Interviewer: The target is an acyl carrier protein from Pseudonocardiaceae: MTQGVTGTPSALQDKIREIVAEELELDQDELSDTGHFVDDYDADSLSLITVIARIEKELGVAVPRDQLTEMATLEQVFAVVGQYATGESRGA

The starting binder is a nanobody: QVQLVESGGGLVQAGGSLRLSCAASGSTSGIRPMGWYRQAPGKQREVVATSRTRGKPRYADSVKGRFTISRDNDKNTVDLQMNNLKPEDTADYYCRAGQRLPSGRLEFYWGQGTQVTVSS

Structure prediction before any mutation:
């Protein structure tokens, strides 16, 4: 039910990879967990803001936009999402 | 409801060139990424080149410097200029396009493929 203070499970990570790949218009094969969204994939700020919005809407994890600077790679997204994935019921 | 039609495949000598073209028709609103993939006999389909509406084109290492992808966003067409072709480039080449649905998701469509054969 709730996840408490657990890390980001692999199933959740796979969904995040799918969201990021779709918003950056990449095949998932091209997207590495360590690749830099801006430097390696030419991400713009709108794409990254949309990723945050989709994580909240589709996965139920509300990540504040001021965390954008801490989410430059998938690894960092997983860490930030894990911090905010408390299992709280917050509606969309 | 998007149809992709490839053209330009054929038989060519090693060292030669071909230009593949892919045109999207039907309900083409919201087409974002377009690209070329290939599948050689007995192998898995692999990405060759992709063109995004924003950002630089991306290429497989095996084709960098020889292939160039170009895109016309107004016409929803994507071309692949293939130079210095090698027998290893022999494959069925497929166009793929991603269409952004109202939900925000991408739905992917594939063309029927066009055969490229490079003779030694």
């Amino acid at each position: 039910m709730t996840q408490g203070v657990t890390g980001t499970p692999s199933a959740l990570q796979d969904k995040i990879r799918e969201i990021v790949a779709e918003e950056l218009e990449l095949d998932q094969d091209e997207l590495s967990d360590t690749g830099h969204f801006v430097d390696d994939y030419d991400a713009d700020s709108l794409s990254l803001i949309t990723v945050i919005a989709r994580i909240e809407k589709e996965l139920g994890v509300a990540v504040p936009r001021d965390q954008l600077t801490e989410m430059a790679t998938l690894e960092q997204v997983f860490a930030v999402v894990g911090q905010y994935a408390t299992g709280e019921s917050r509606g969309a | 409801q998007v149809q992709l039609v490839e053209s330009g495949g054929g038989l060519v000598q090693a060292g030669g060139s071909l230009r593949l073209s892919c045109a999207a028709s039907g309900s083409t609103s919201g087409i974002r990424p377009m690209g070329w993939y290939r599948q050689a006999p007995g192998k898995q389909r692999e990405v060759v080149a992709t063109s995004r509406t924003r950002g630089k084109p991306r290429y497989a290492d095996s084709v960098k410097g020889r292939f160039t992808i170009s895109r016309d966003n107004d016409k929803n067409t994507v071309d692949l200029q293939m130079n210095n072709l090698k027998p290893e480039d022999t494959a069925d080449y497929y166009c793929r396009a991603g269409q952004r649905l109202p939900s925000g998701r991408l739905e992917f469509y594939w063309g029927q493929g066009t055969q490229v054969t490079v003779s030694s």

Where do they meet?

Designer: On an acidic patch of helices and loops. The binder's CDR1 meets target E25, CDR2 reaches across target L26 to D42 and D44, and CDR3 faces target E22, E23 and E58. Numbering runs sequentially along each chain, with no antibody scheme. All structures and outcomes here are computed, and none has been measured.

Interviewer: With that design as the baseline, what does R100Y do? Binder R100 forms a salt bridge with target E23.

Designer: It is predicted to impair binding. The candidate has no reliable placement, though losing a charge pair on such an acidic surface is a plausible cause.

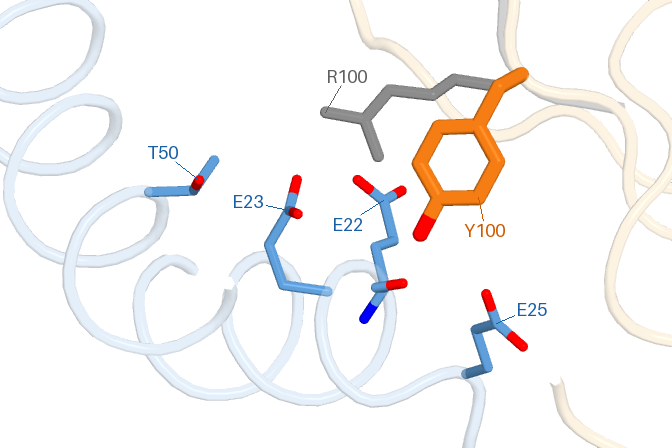
R100Y laid onto the earlier pose, with the old side chain gray, the new one orange, and target E22, E23, E25 and T50 blue. Each close-up shows one of several predicted models, with close polar atoms joined by dashes; the text counts only contacts that most of the models share.

Interviewer: Binder L106 rests against target E22. What about L106I?

Designer: Predicted binding is about the same, so leucine stays. Isoleucine, similar in size and chemistry, still touches E22, and binder R54 picks up contact with target L46.

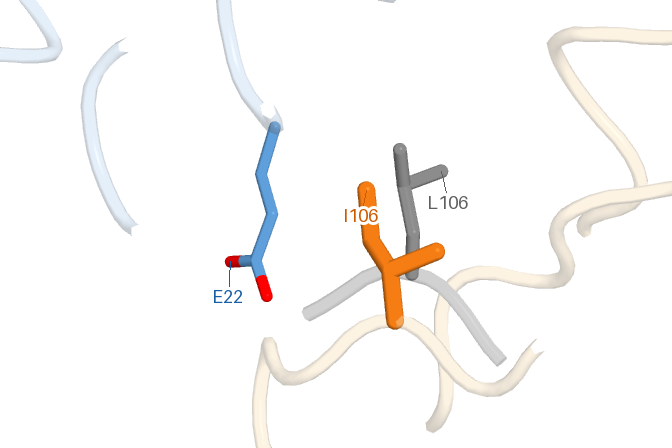
L106I beside target E22.

Interviewer: And P33I, where the proline lies against target E25?

Designer: The change is predicted to be harmless but is not kept. Isoleucine touches target E25 and L26. Binder T50 and R100 gain hydrogen bonds while binder T53 loses its bonds to E25, perhaps an even trade.

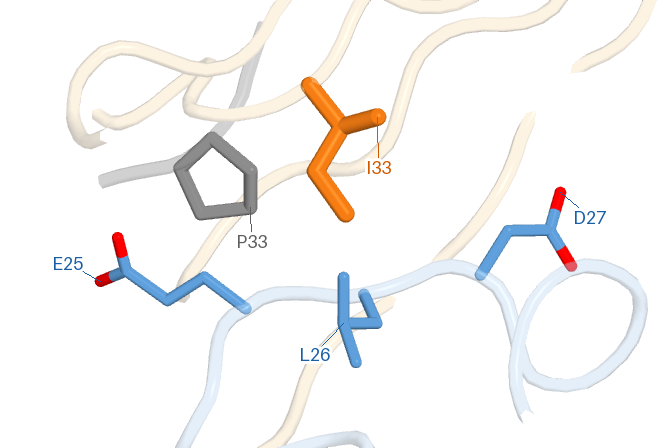
P33I with target E25, L26 and D27.

Interviewer: Binder R58 touches target L26 and Y41, pairs with E30 and hydrogen-bonds to the D40 backbone. How does R58V fare?

Designer: The modelled interface improves, and this candidate becomes the baseline. Valine sits against target L26 and E30. Binder V47 now touches E30, binder T50 hydrogen-bonds to it, and binder R105 gains a salt bridge to target E18. A compact side chain may let its neighbours settle closer.

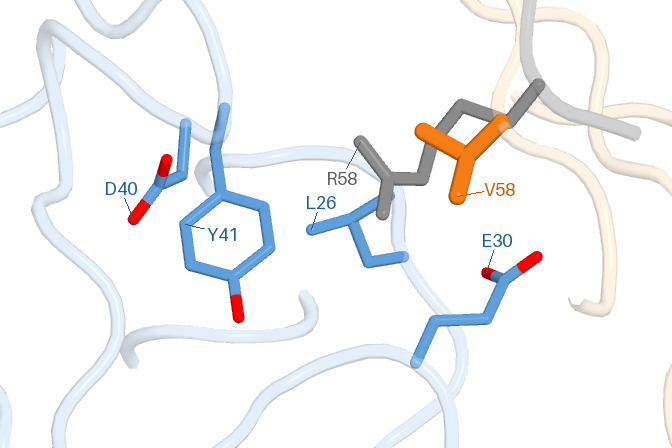
R58V among target L26, E30, D40 and Y41.

Interviewer: What if V58K replaces that valine against target L26 and E30?

Designer: Predicted binding is weaker, with no dependable pose, so valine stays. Both lysine and arginine trail it, suggesting that compact nonpolar packing matters more here than pairing with E30.

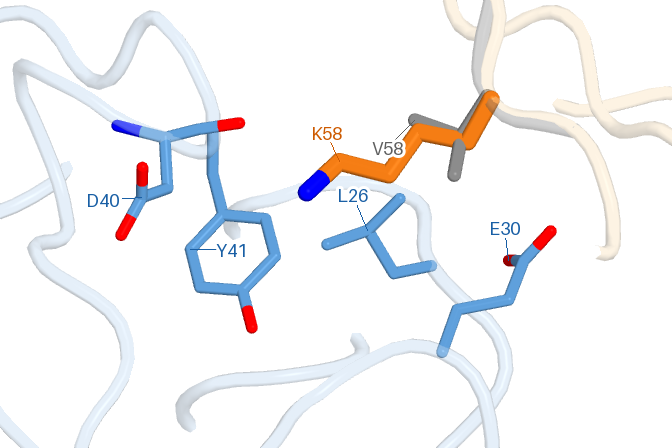
V58K laid onto the earlier pose near target L26, E30, D40 and Y41.

Interviewer: Back at the binder proline touching target E25, what does P33R do?

Designer: The predicted effect is strongly negative, and no convincing bound arrangement emerges. Since isoleucine is tolerated, arginine's length or charge is a likelier problem than the loss of proline.

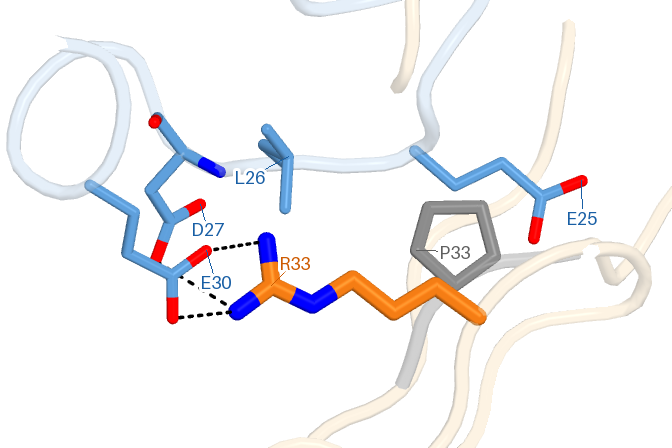
P33R with target E25, L26, D27 and E30.

Interviewer: Binder R105 pairs with target E18, E22 and E58, but lies near the target's positive R54. What about R105E?

Designer: The modelled interface deteriorates. Glutamate makes no lasting contact, probably because the surrounding acids repel it more than target R54 attracts it.

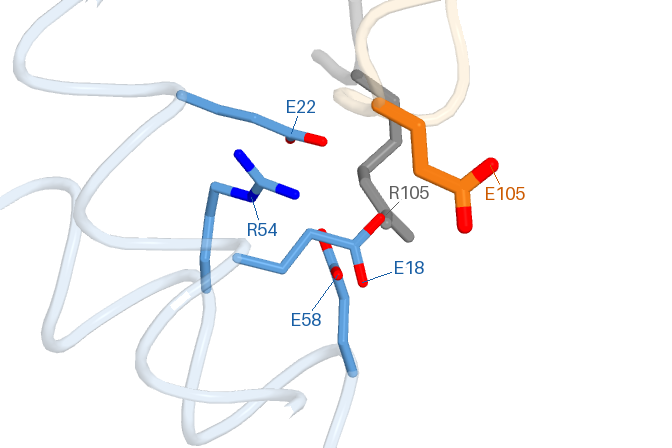
R105E near target E18, E22, R54 and E58.

Interviewer: Binder T53 hydrogen-bonds to target E25 through both backbone and side chain. What happens with T53M?

Designer: The predicted effect is neutral, and threonine stays. The backbone bond survives, so the hydroxyl appears dispensable. Elsewhere, binder R105 leans on target E22 and loses its salt bridge to target E58.

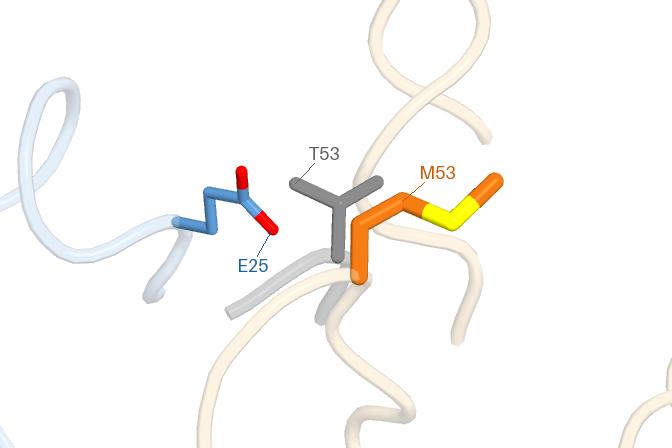
T53M beside target E25.

Interviewer: Suppose P33R and T53L come together, both replacing residues that contact target E25.

Designer: Predicted binding is much weaker, and the binder's position is uncertain. P33R does the same alone, so it could account for the loss.

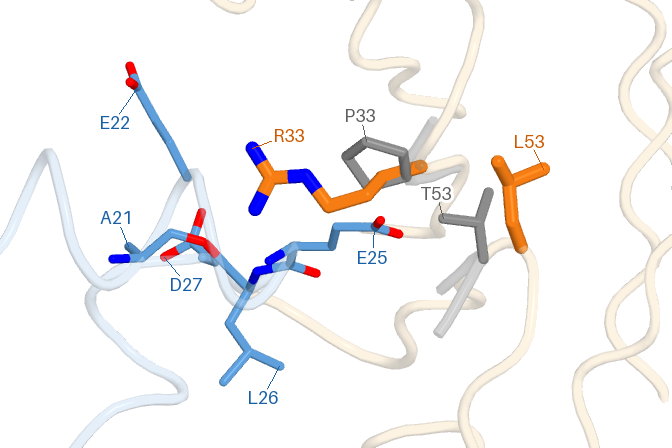
P33R and T53L laid onto the earlier pose near target E22, E25, L26 and D27.

Interviewer: What about R32N with V58R? Binder R32 forms a salt bridge with target E25, and binder V58 touches target L26 and E30.

Designer: The pair is predicted to be very harmful, leaving no trustworthy pose. It removes a charge partner for E25 and undoes the helpful valine. Both may matter, but R32N is not isolated.

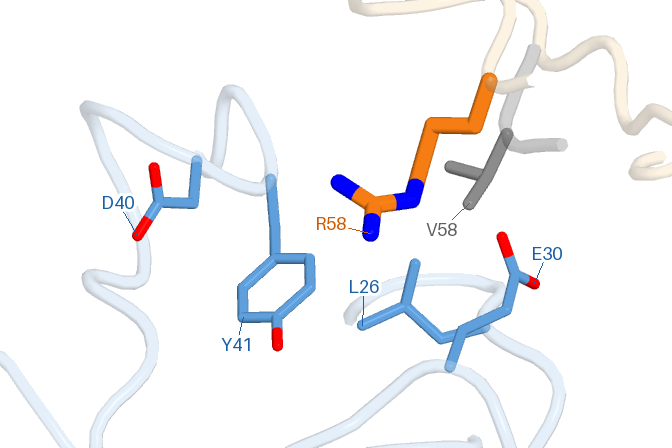
V58R, from the paired change, near target L26, E30, D40 and Y41.

Interviewer: Binder R105 still sits among target E18, E22, E58 and R54. What does R105H do?

Designer: It is predicted to improve binding and joins the baseline. Histidine hydrogen-bonds to target R54 and E58 and rests against E58. Being polar and mostly uncharged, it probably suits this mixed patch, where either full charge meets some repulsion.

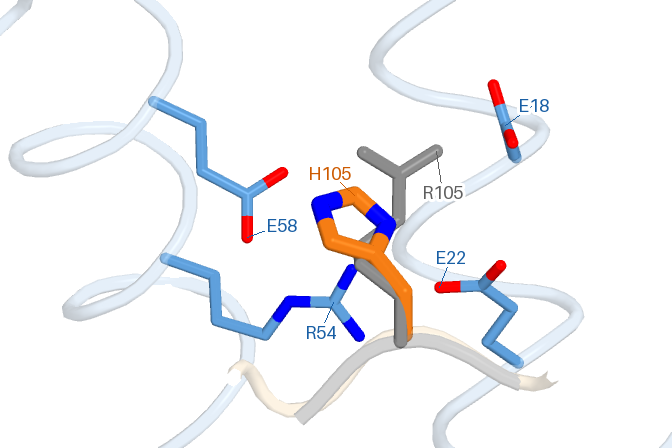
R105H with target E18, E22, R54 and E58.

Interviewer: On this baseline, how do R32N and V58R fare, again replacing the partners of target E25, L26 and E30?

Designer: The predicted effect is again strongly negative, with no reliable placement. The histidine apparently cannot compensate for them.

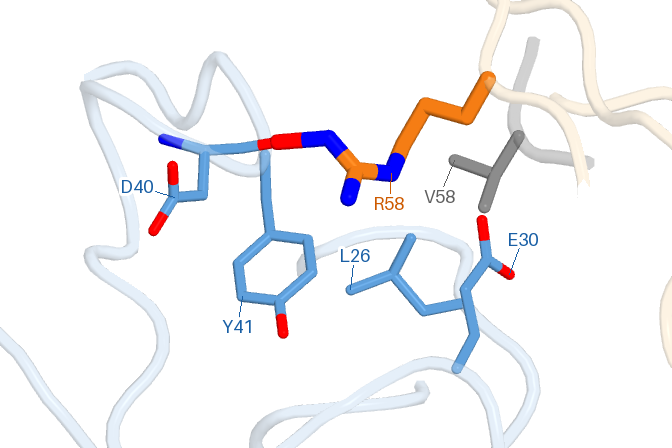
V58R, from the repeated pair, with target L26, E30, D40 and Y41.

Interviewer: Binder F108 has no consistent contact with the target. What about F108N?

Designer: Predicted binding is stronger, and the change is kept. Asparagine makes no stable contact either. The backbone of binder R54 gains a hydrogen bond to target E25, while binder R96 loses a salt bridge to target D27. These contacts do not clearly explain the gain; an effect on CDR3 shape is possible.

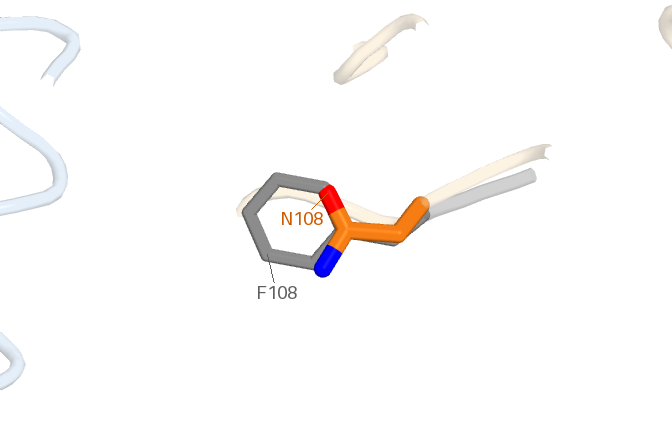
F108N, with no target residue close enough to draw.

Interviewer: Binder T50 hydrogen-bonds to target E30, and binder K56 touches target D42 and bonds to it through its backbone. What do T50S and K56R do together?

Designer: The modelled interface deteriorates sharply, so the pair is dropped. Arginine adds a salt bridge to D42, but serine lets go of E30. Binder R54 also loses its backbone bond to target E25, and binder V58 leaves target L26. Those losses seem to outweigh the new charge pair.

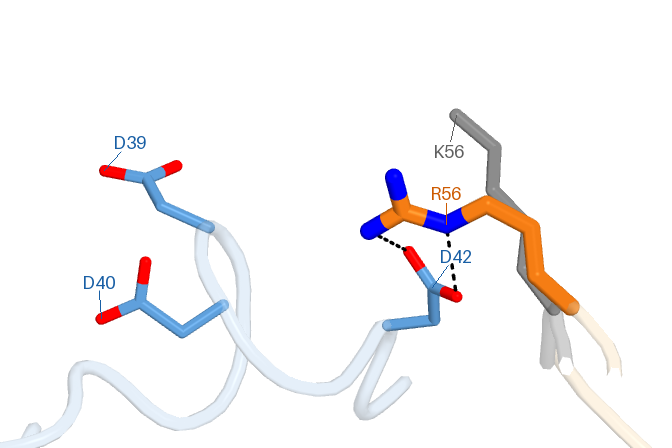
K56R, from the candidate with T50S, near target D39, D40 and D42.

Interviewer: Binder L106 now touches target E22 and hydrogen-bonds to it through its backbone. What about L106R?

Designer: It is predicted to impair binding severely. Arginine forms a salt bridge with E22, yet binder R52 loses its own with target D42, binder V58 leaves target E30, and binder G104 loses a backbone bond to target R54. Accommodating the long side chain may shift the whole binder.

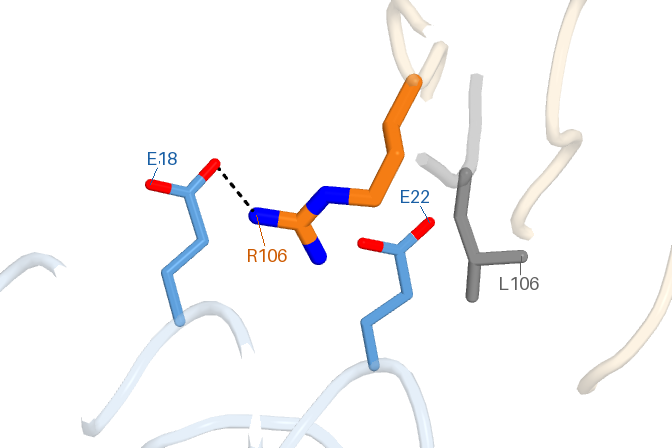
L106R near target E18 and E22.

Interviewer: And K56R with L106I, at the residues contacting target D42 and E22, respectively?

Designer: The predicted effect is positive, and both enter the baseline. Each keeps its packing and backbone bond, and arginine adds a salt bridge to D42 with nothing lost elsewhere. That bridge is a plausible cause, given L106I's earlier neutrality, but neither change is isolated on this baseline.

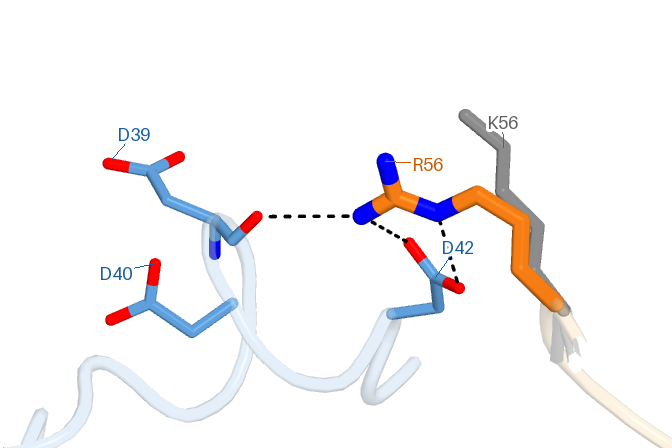
K56R, from the candidate with L106I, near target D39, D40 and D42.

Interviewer: What does T50S do alone, at the binder threonine bonded to target E30?

Designer: It is predicted to be harmful, so threonine stays. Serine does not hold E30, binder V47 loses target D27 and E30, and binder R54 loses its bond to target S47. Threonine's methyl group may orient the hydroxyl, which could also partly explain the earlier result with T50S and K56R.

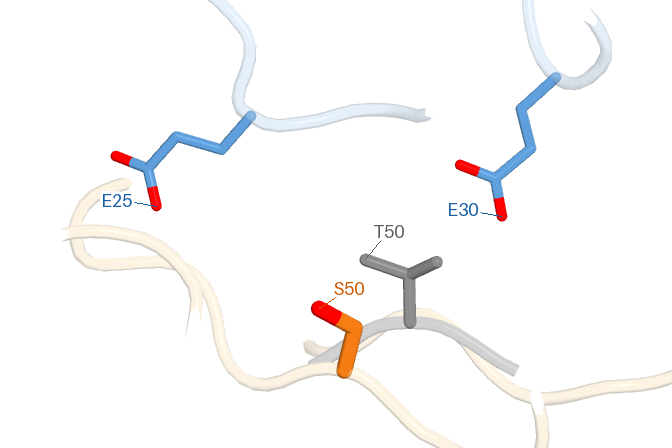
T50S near target E25 and E30.

Interviewer: And T53L alone, where threonine bonds to target E25 through backbone and side chain?

Designer: Predicted binding is essentially unchanged, and the baseline stands. Like methionine, leucine keeps the backbone bond, which seems to be the part that matters.

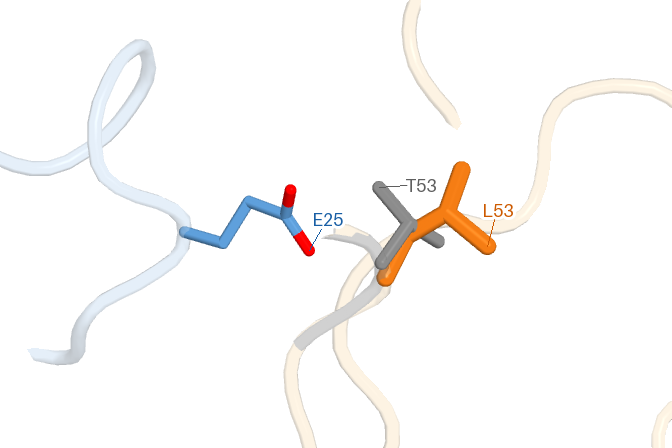
T53L beside target E25.

Interviewer: Binder R52 hydrogen-bonds to the backbones of target L24 and Y41, lies against E25 and L26, and pairs with D42. What does R52K do?

Designer: Predicted binding is far weaker. Lysine keeps the backbone bonds and E25 contact but loses target L26 and D42. Nearby packing rearranges, with binder Y37 and V47 no longer resting on target D27. Arginine's broad, flat tip probably spans partners that lysine cannot reach at once.

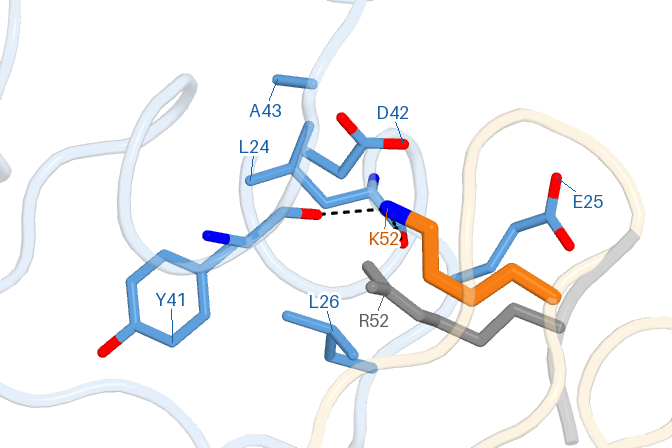
R52K among target L24, E25, L26, Y41 and D42.

Interviewer: Which candidate is best overall?

Designer: The one carrying K56R, R58V, R105H, L106I and F108N. Its predicted binding is far stronger than the starting design's, and its interface is modelled with confidence.

Its sequence is: QVQLVESGGGLVQAGGSLRLSCAASGSTSGIRPMGWYRQAPGKQREVVATSRTRGRPVYADSVKGRFTISRDNDKNTVDLQMNNLKPEDTADYYCRAGQRLPSGHIENYWGQGTQVTVSS

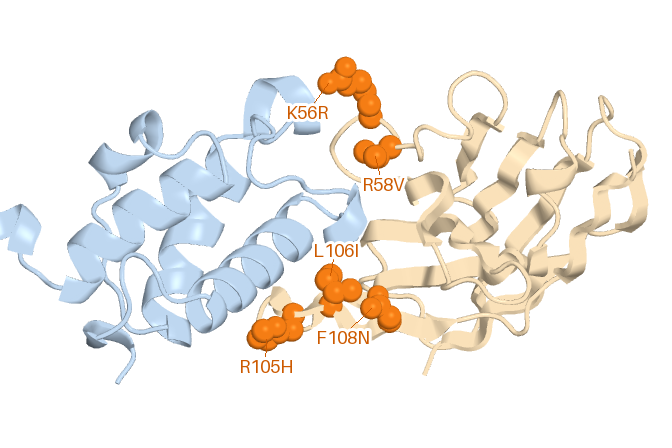
The final complex, with the target pale blue, the binder pale orange and side chains that differ from the start as orange spheres.

Interviewer: What does this target want from a binder?

Designer: The predictions favor positive charge in particular places. Binder R52 is central, R56 joins it at target D42, and binder R100 pairs with target E23. Binder R32 and R54 pair with target E25 and D44, though neither is varied alone. Around target L26, D27 and E30, the favored binder has a compact valine at 58 and threonine at 50, supported by framework Y37 and V47.

Elsewhere on the binder, they favor histidine at 105 against mixed charges, leucine or isoleucine at 106, and, for unclear reasons, asparagine at 108. Position 33 accepts proline or isoleucine, and 53 accepts threonine, methionine or leucine with its backbone bond intact.

They disfavor arginine at binder 33 or 106, long basic residues at 58, tyrosine at 100, glutamate at 105, and even the conservative R52K and T50S. On this acidic surface, an added salt bridge appears to help predicted binding only when the surrounding packing and hydrogen bonds survive.